Scientist: The target is large ribosomal subunit protein uL16: MLSPKRVKYRKVQKGKGNEKGVAQRGAQIAFGSFGIKTLDQGWITSRQIEAARVAVTRYMKREGQIWIRMFPDKPITKKPAEVRMGKGKGSPEYWVAPVKPGKILFEADGVPLEIAKEALRLAAQKLPVKTKFIVRRDYLEA

The starting minibinder is: DEDEEDVQEMIQQLLNWARKMLKADGMSDEDIEALSDRELFQRLMAKLAAQEEDDLARYYLREAKRYYRKFLESQ

Co-folded model of the target and the binder:
Amino acid sequence: MLSPKRVKYRKVQKGKGNEKGVAQRGAQIAFGSFGIKTLDQGWITSRQIEAARVAVTRYMKREGQIWIRMFPDKPITKKPAEVRMGKGKGSPEYWVAPVKPGKILFEADGVPLEIAKEALRLAAQKLPVKTKFIVRRDYLEA
Amino acid sequence: DEDEEDVQEMIQQLLNWARKMLKADGMSDEDIEALSDRELFQRLMAKLAAQEEDDLARYYLREAKRYYRKFLESQ
């Protein structure tokens, strides 16, 4: 009775996933000198964003500045589809930021490169996607 | 230094976020469509401000205020 179509259909059809492809906007550093970008598509919850924000802020000891390049603007219902009509908490249960590969997630500035690299690595540990540390193109040329 | 295209994209993303929040609060699509962009911004900022003890909400409130000023300048 189990069919791949049902599982695949549920994964493909729910939410009209259009996280395929590469990010067209927000794929370049705009504010700081350092950043991390995602290598995967996915949904990053607001809790994960907050955990990442806390991680980078603590490591940098509130020195420098950070920018969050994603907004948790997609509502998600926590309950399975067959019980989606649950009450009590209202909907949505939580919010996520959809990201495409290449999307910049966080930027940092005002600290040395080695500090930013470690701070952003710690932030990435809180996120459900693989990331890559990047440096603003003109940073090394100066 | 954001270019104008990036600013307009962010403004639209924030307005869409406001619409999704109002829909989640139970406002009908018809009522949401009747709101102006200015009203949508104001409602988004109010909802973020109401989460006083949430540091992430405070971060996004500062960003929303910055883009709201840019939106007003473009009117």

All structures and changes in binding here come from prediction, not measurement.

The binder's L56, in helix 4, rests against the target's S46, I49 and E50. What does L56R do?

Colleague: It makes a far poorer predicted binder, with no reliable placement on the target. Arginine might pair with E50, but this spot probably needs a compact, nonpolar side chain against I49.

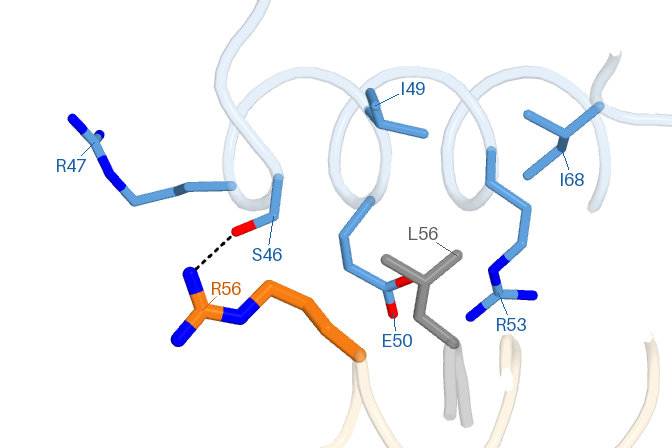
L56R near the target's S46, I49, E50 and R53, with the old side chain gray, the new one orange and target residues blue. These views use one predicted model apiece and draw its polar contacts as dashes; a bond that most other predictions lack is treated as absent in the text.

Scientist: And E2R, where the binder's opening loop touches the target's F31?

Colleague: The variant ranks about the same, so E2 stays. Arginine finds no lasting partner, suggesting that the F31 contact from here matters little.

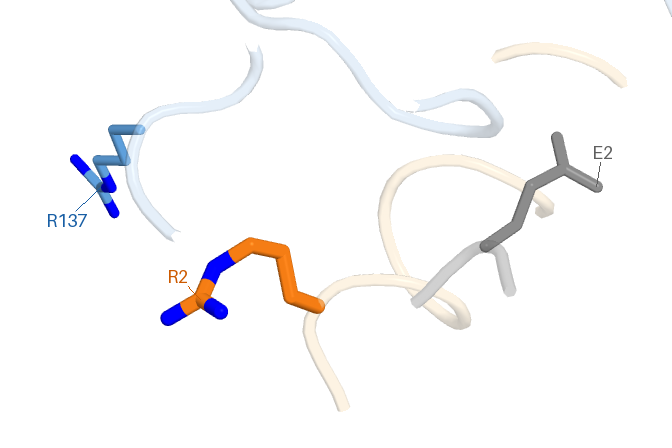
E2R near the target's R137, with the old binder overlaid on the new pose.

Scientist: In helix 1, the binder's W17 lies against the target's F71, P72 and D73 and hydrogen-bonds to the P72 backbone. What about W17Y?

Colleague: The modelled interface deteriorates sharply. Tyrosine keeps F71 and D73 but loses P72, hydrogen bond included. Tryptophan's broad ring and its NH donor probably fit this loop in a way tyrosine cannot copy.

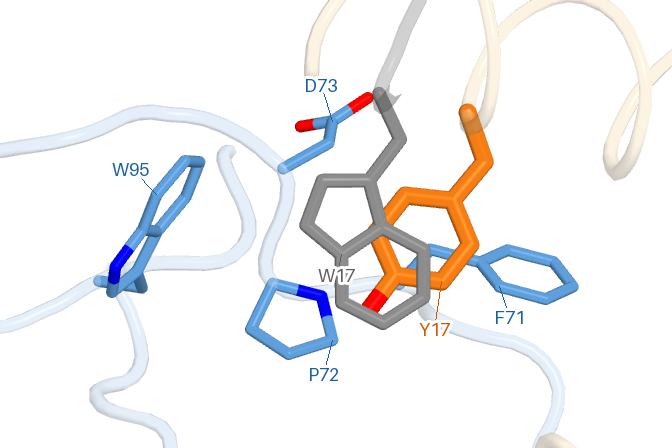
W17Y beside the target's F71, P72, D73 and W95.

Scientist: The binder's A24 nestles against the target's P92 and W95. How does A24G fare?

Colleague: Predicted affinity decreases. Glycine holds neither contact, so even a methyl group seems useful between these rings. Glycine may also loosen the helix.

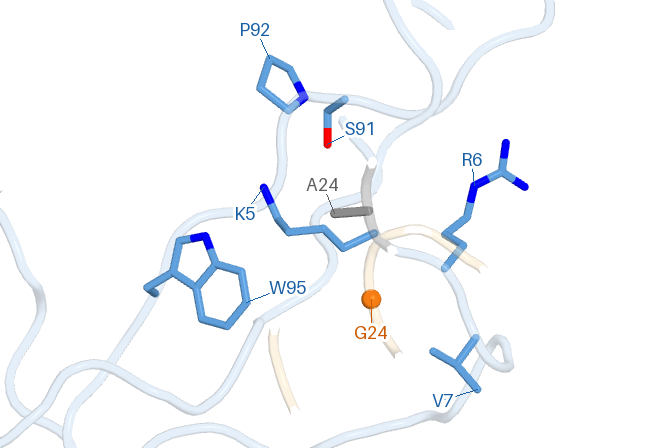
A24G near the target's S91, P92 and W95.

Scientist: What about Y59V? The binder's tyrosine leans on the target's I68 and hydrogen-bonds to its backbone.

Colleague: That variant ranks far worse. Valine touches the target's R53 instead. It is short and has no hydroxyl, so the likely cost is losing the link to that strand.

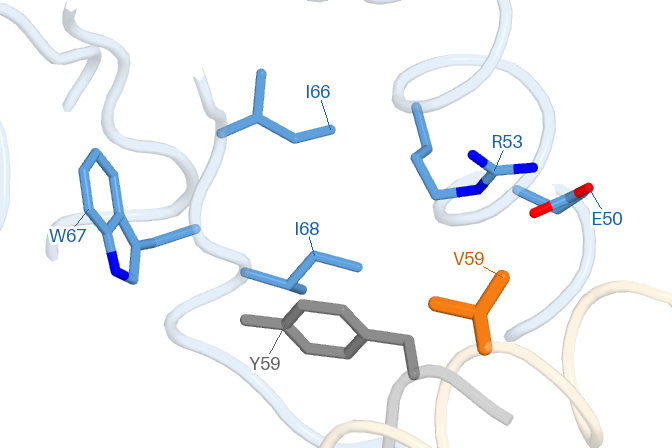
Y59V beside the target's R53, W67 and I68.

Scientist: The binder's K20 lies across the target's P75 and W95. What happens with K20A?

Colleague: The modelled interface improves, making this the best design so far. Alanine keeps both contacts. Elsewhere, the binder's D6 forms a salt bridge with the target's R69, and its M10 and Y60 reach the target's R69 and I68, respectively. Removing a long, charged side chain may let the helix settle better.

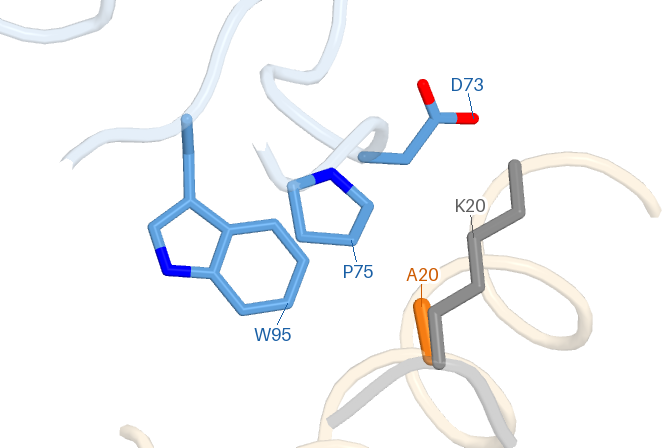
K20A beside the target's D73, P75 and W95.

Scientist: With A20 in place, what does E9F do? The binder's glutamate touches the target's R25.

Colleague: It gives a poorer predicted binder. Phenylalanine still meets R25, but the binder shifts and loses the contacts that came with K20A. The bulky ring may favor a less suitable position on the target.

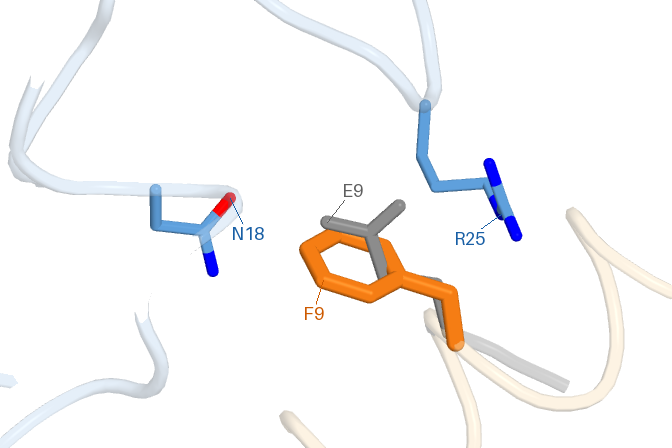
E9F near the target's N18 and R25, with the old binder overlaid on the new pose.

Scientist: Back at the binder's L56, against the target's S46, I49 and E50, what about L56G?

Colleague: Predicted affinity decreases steeply. Glycine only grazes E50 and R53, and the binder's D54 ends up near the similarly charged E50. Together with the arginine result, this suggests that leucine's nonpolar bulk is needed.

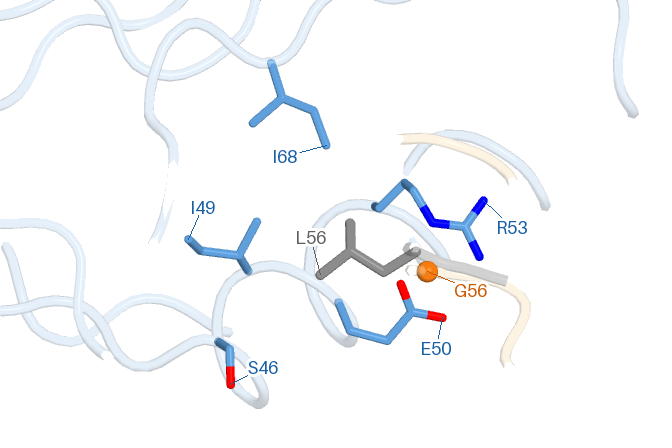
L56G near the target's S46, I49, E50 and R53.

Scientist: The binder's Y60 contacts the target's I68, F71 and P72 and hydrogen-bonds to the M70 backbone. How does Y60W do?

Colleague: It ranks far worse, and the prediction settles on no dependable arrangement. Tryptophan may be too wide here, and it lacks the hydroxyl that presumably makes that bond.

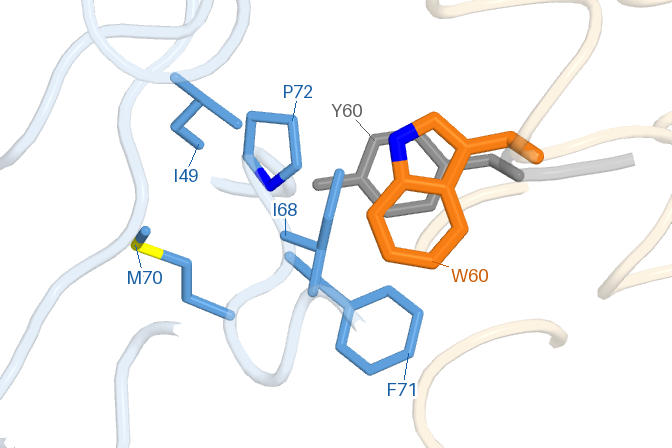
Y60W beside the target's I68, M70, F71 and P72.

Scientist: What of Y59G+Y67R? The binder's Y59 now touches the target's W67 as well as bonding to I68, while its Y67 brushes the target's F31.

Colleague: The modelled interface deteriorates badly, leaving the binder's position uncertain. Losing Y59 is a plausible cause, given the valine result, but the effects of the two mutations cannot be separated.

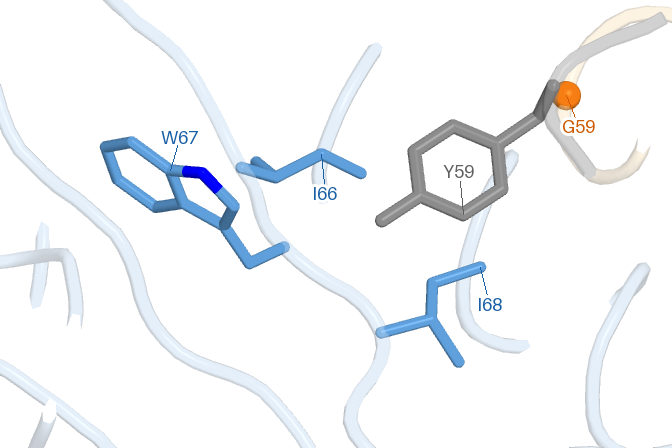
Y59G near the target's I66, W67 and I68, with the variant overlaid on the earlier design's pose.

Scientist: The binder's N16 has no regular partner on the target. What does N16R do?

Colleague: Predicted affinity increases, and R16 joins A20 in the best design so far. Arginine forms a salt bridge with the target's D73, probably because it supplies the reach and positive charge that asparagine lacks. The binder's M10 also gains the target's F31, though Y59 loses W67.

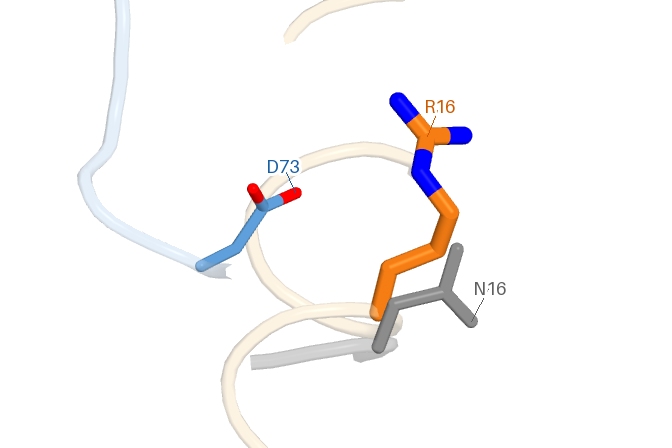
N16R beside the target's D73.

Scientist: And D6Y? The binder's aspartate touches the target's A30 and pairs with R69.

Colleague: This variant ranks worse. Tyrosine hydrogen-bonds to R69, but the binder moves. Despite new salt bridges elsewhere, its E9 loses one with the target's K103, and its M10 leaves F31 and R69. A neutral ring seems a poor substitute for the charge pair.

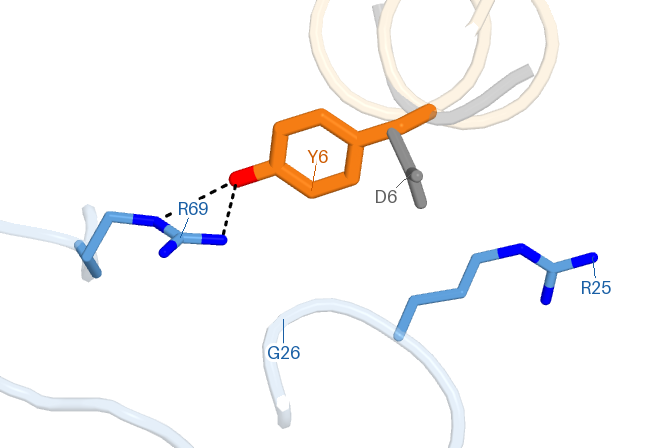
D6Y near the target's R25, G26 and R69, with the old binder overlaid on the new pose.

Scientist: The binder's M10 touches the target's F31, R69 and F71, and its L14 also meets F71. What about M10I+L14H?

Colleague: The result is a much poorer predicted binder. Isoleucine only skims F31 and F71, histidine keeps F71, and the salt bridges from the binder's D6 and E9 disappear. Shorter reach at 10 or greater polarity at 14 could each disturb this aromatic patch.

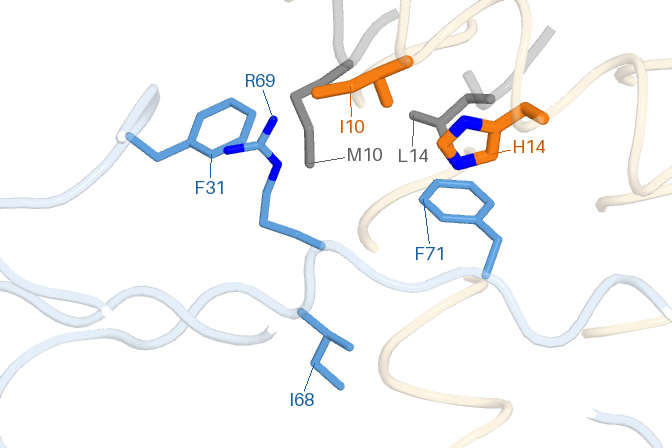
M10I+L14H near the target's F31, I68, R69 and F71.

Scientist: How about Q13G+Y67F? The binder's Q13 sits against the target's F71, and its Y67 just reaches F31.

Colleague: The modelled interface improves, so both mutations enter the best design so far. Glycine hardly meets F71, while phenylalanine makes fuller contact with F31. Dropping the hydroxyl may suit that nonpolar neighbor, or glycine may relieve crowding, but neither mutation is tested alone.

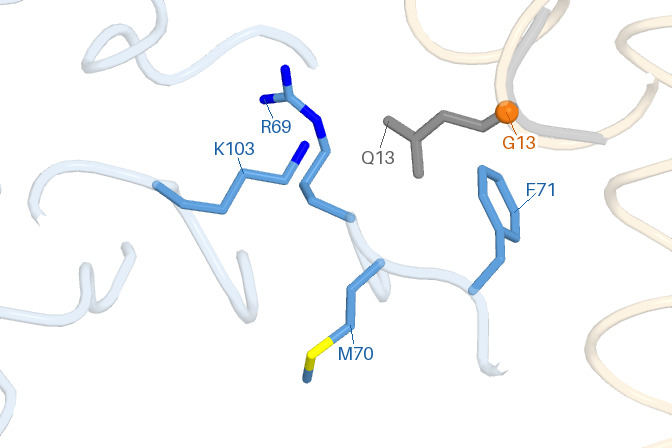
Q13G near the target's R69, M70, F71 and K103.

Scientist: The binder's D1 lightly brushes the target's A30 and R136. What does D1N do?

Colleague: Predicted affinity is essentially unchanged, and D1 stays. Asparagine makes no persistent contact, so the charge at this tip appears dispensable.

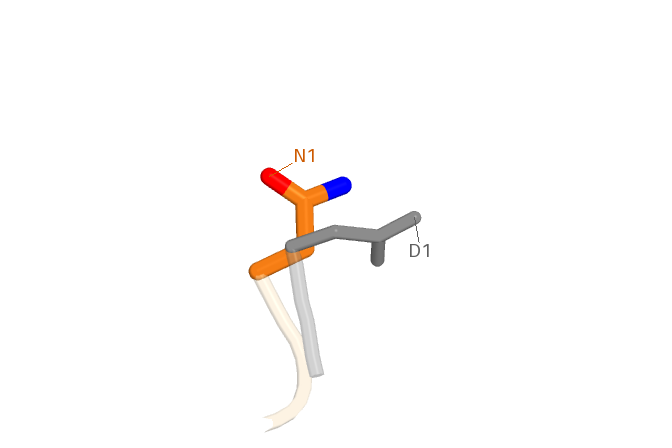
D1N, with the old binder overlaid on the new pose and no target residue close enough to draw.

Scientist: The binder's E9 now forms salt bridges with the target's R69 and K103. And E9A?

Colleague: It ranks about level, so E9 is retained. Alanine loses both bridges and gains nothing. Exposed charge pairs can contribute little, because water competes for them, and that may apply here.

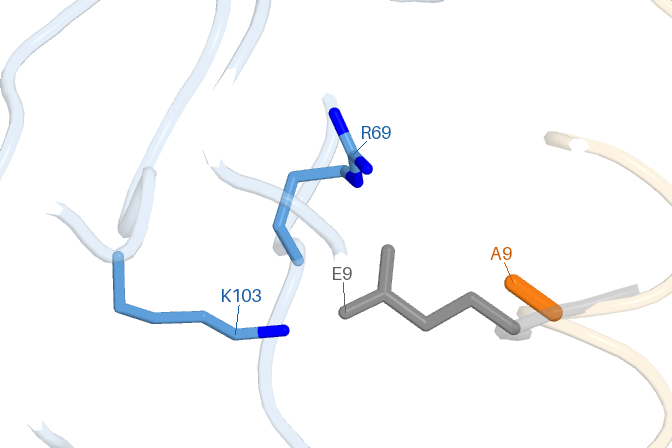
E9A near the target's R69 and K103.

Scientist: What about D6F, replacing the binder's aspartate beside the target's A30 and R69?

Colleague: Predicted affinity decreases. Phenylalanine keeps A30 but cannot form the salt bridge, and the binder's M10 loses R69 too. Both aromatic replacements point toward a small acidic residue, although lost charge and added bulk could each matter.

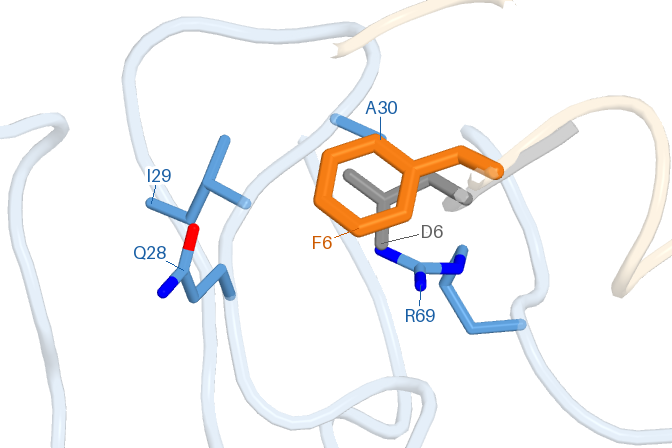
D6F beside the target's Q28, A30 and R69.

Scientist: And D1T, where the binder's aspartate skims the target's A30 and R136?

Colleague: The modelled interface is no better or worse to speak of, and the mutation is not kept. Threonine just grazes A30, again suggesting a tolerant position.

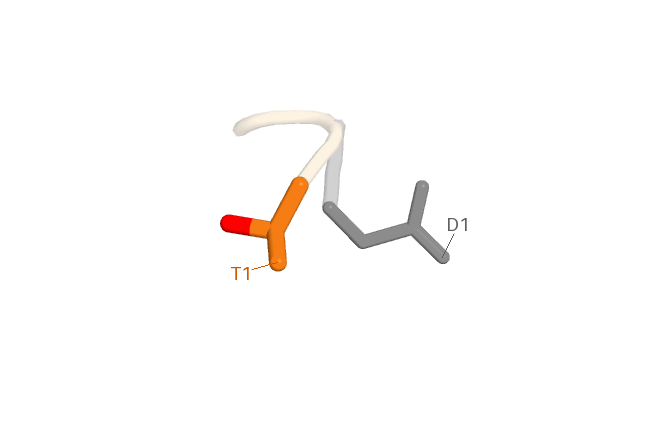
D1T, with no target residue close enough to draw.

Scientist: What does E9Q+Y59I do? The binder's E9 pairs with the target's R69 and K103, and its Y59 contacts R53, W67 and I68, bonding to the I68 backbone.

Colleague: It ranks far worse. Glutamine makes only glancing contacts with the target's R25, G26 and R69. Isoleucine keeps R53 and I68 but loses W67 and the hydrogen bond, and a new bond from the binder's E63 to that backbone does not compensate. Since E9A changes little and Y59V costs so much, position 59 is the likelier cause.

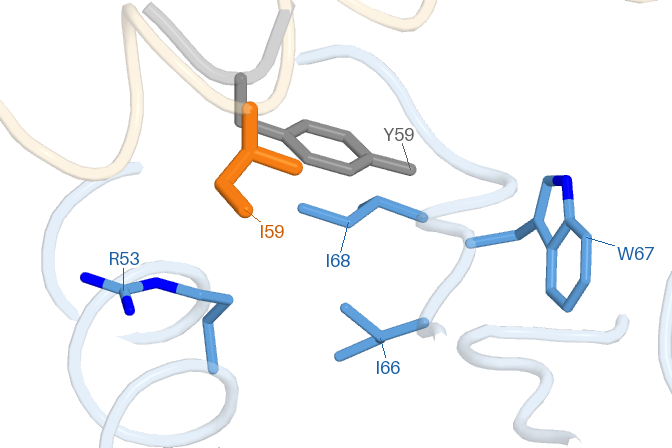
Y59I beside the target's R53, I66, W67 and I68.

Scientist: Which design is best overall?

Colleague: The one carrying Q13G+N16R+K20A+Y67F. It is a far better predicted binder than the start, with a confidently modelled interface: DEDEEDVQEMIQGLLRWARAMLKADGMSDEDIEALSDRELFQRLMAKLAAQEEDDLARYYLREAKRFYRKFLESQ

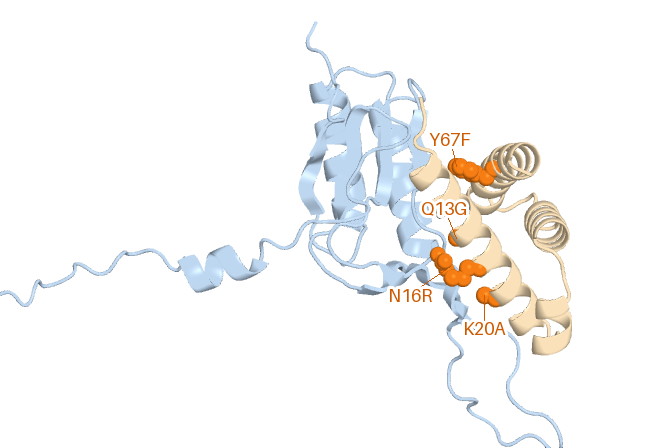
The final complex, with the target pale blue, the binder pale orange and side chains that differ from the start as orange spheres.

Scientist: So what does this target want from a binder?

Colleague: The predictions favor three aromatic anchors that also hydrogen-bond to the target's backbone: the binder's W17 to P72, Y59 to I68 and Y60 to M70. They also favor leucine at 56 against the target's I49, and alanines at 20 and 24 against its W95. The binder's M10, L14 and F67 supply nonpolar cover for the target's F31 and F71, though the evidence for them, as for G13, comes from paired mutations.

Among charges, the predictions favor arginine at 16 facing the target's D73 and aspartate at 6 facing its R69. The binder's positions 1 and 2 look forgiving, and position 9 tolerates alanine. They argue against swapping the anchors, even for other aromatics at 17 and 60, and against arginine at 56, glycine at 24 or 56, and bulky rings at 6 or 9.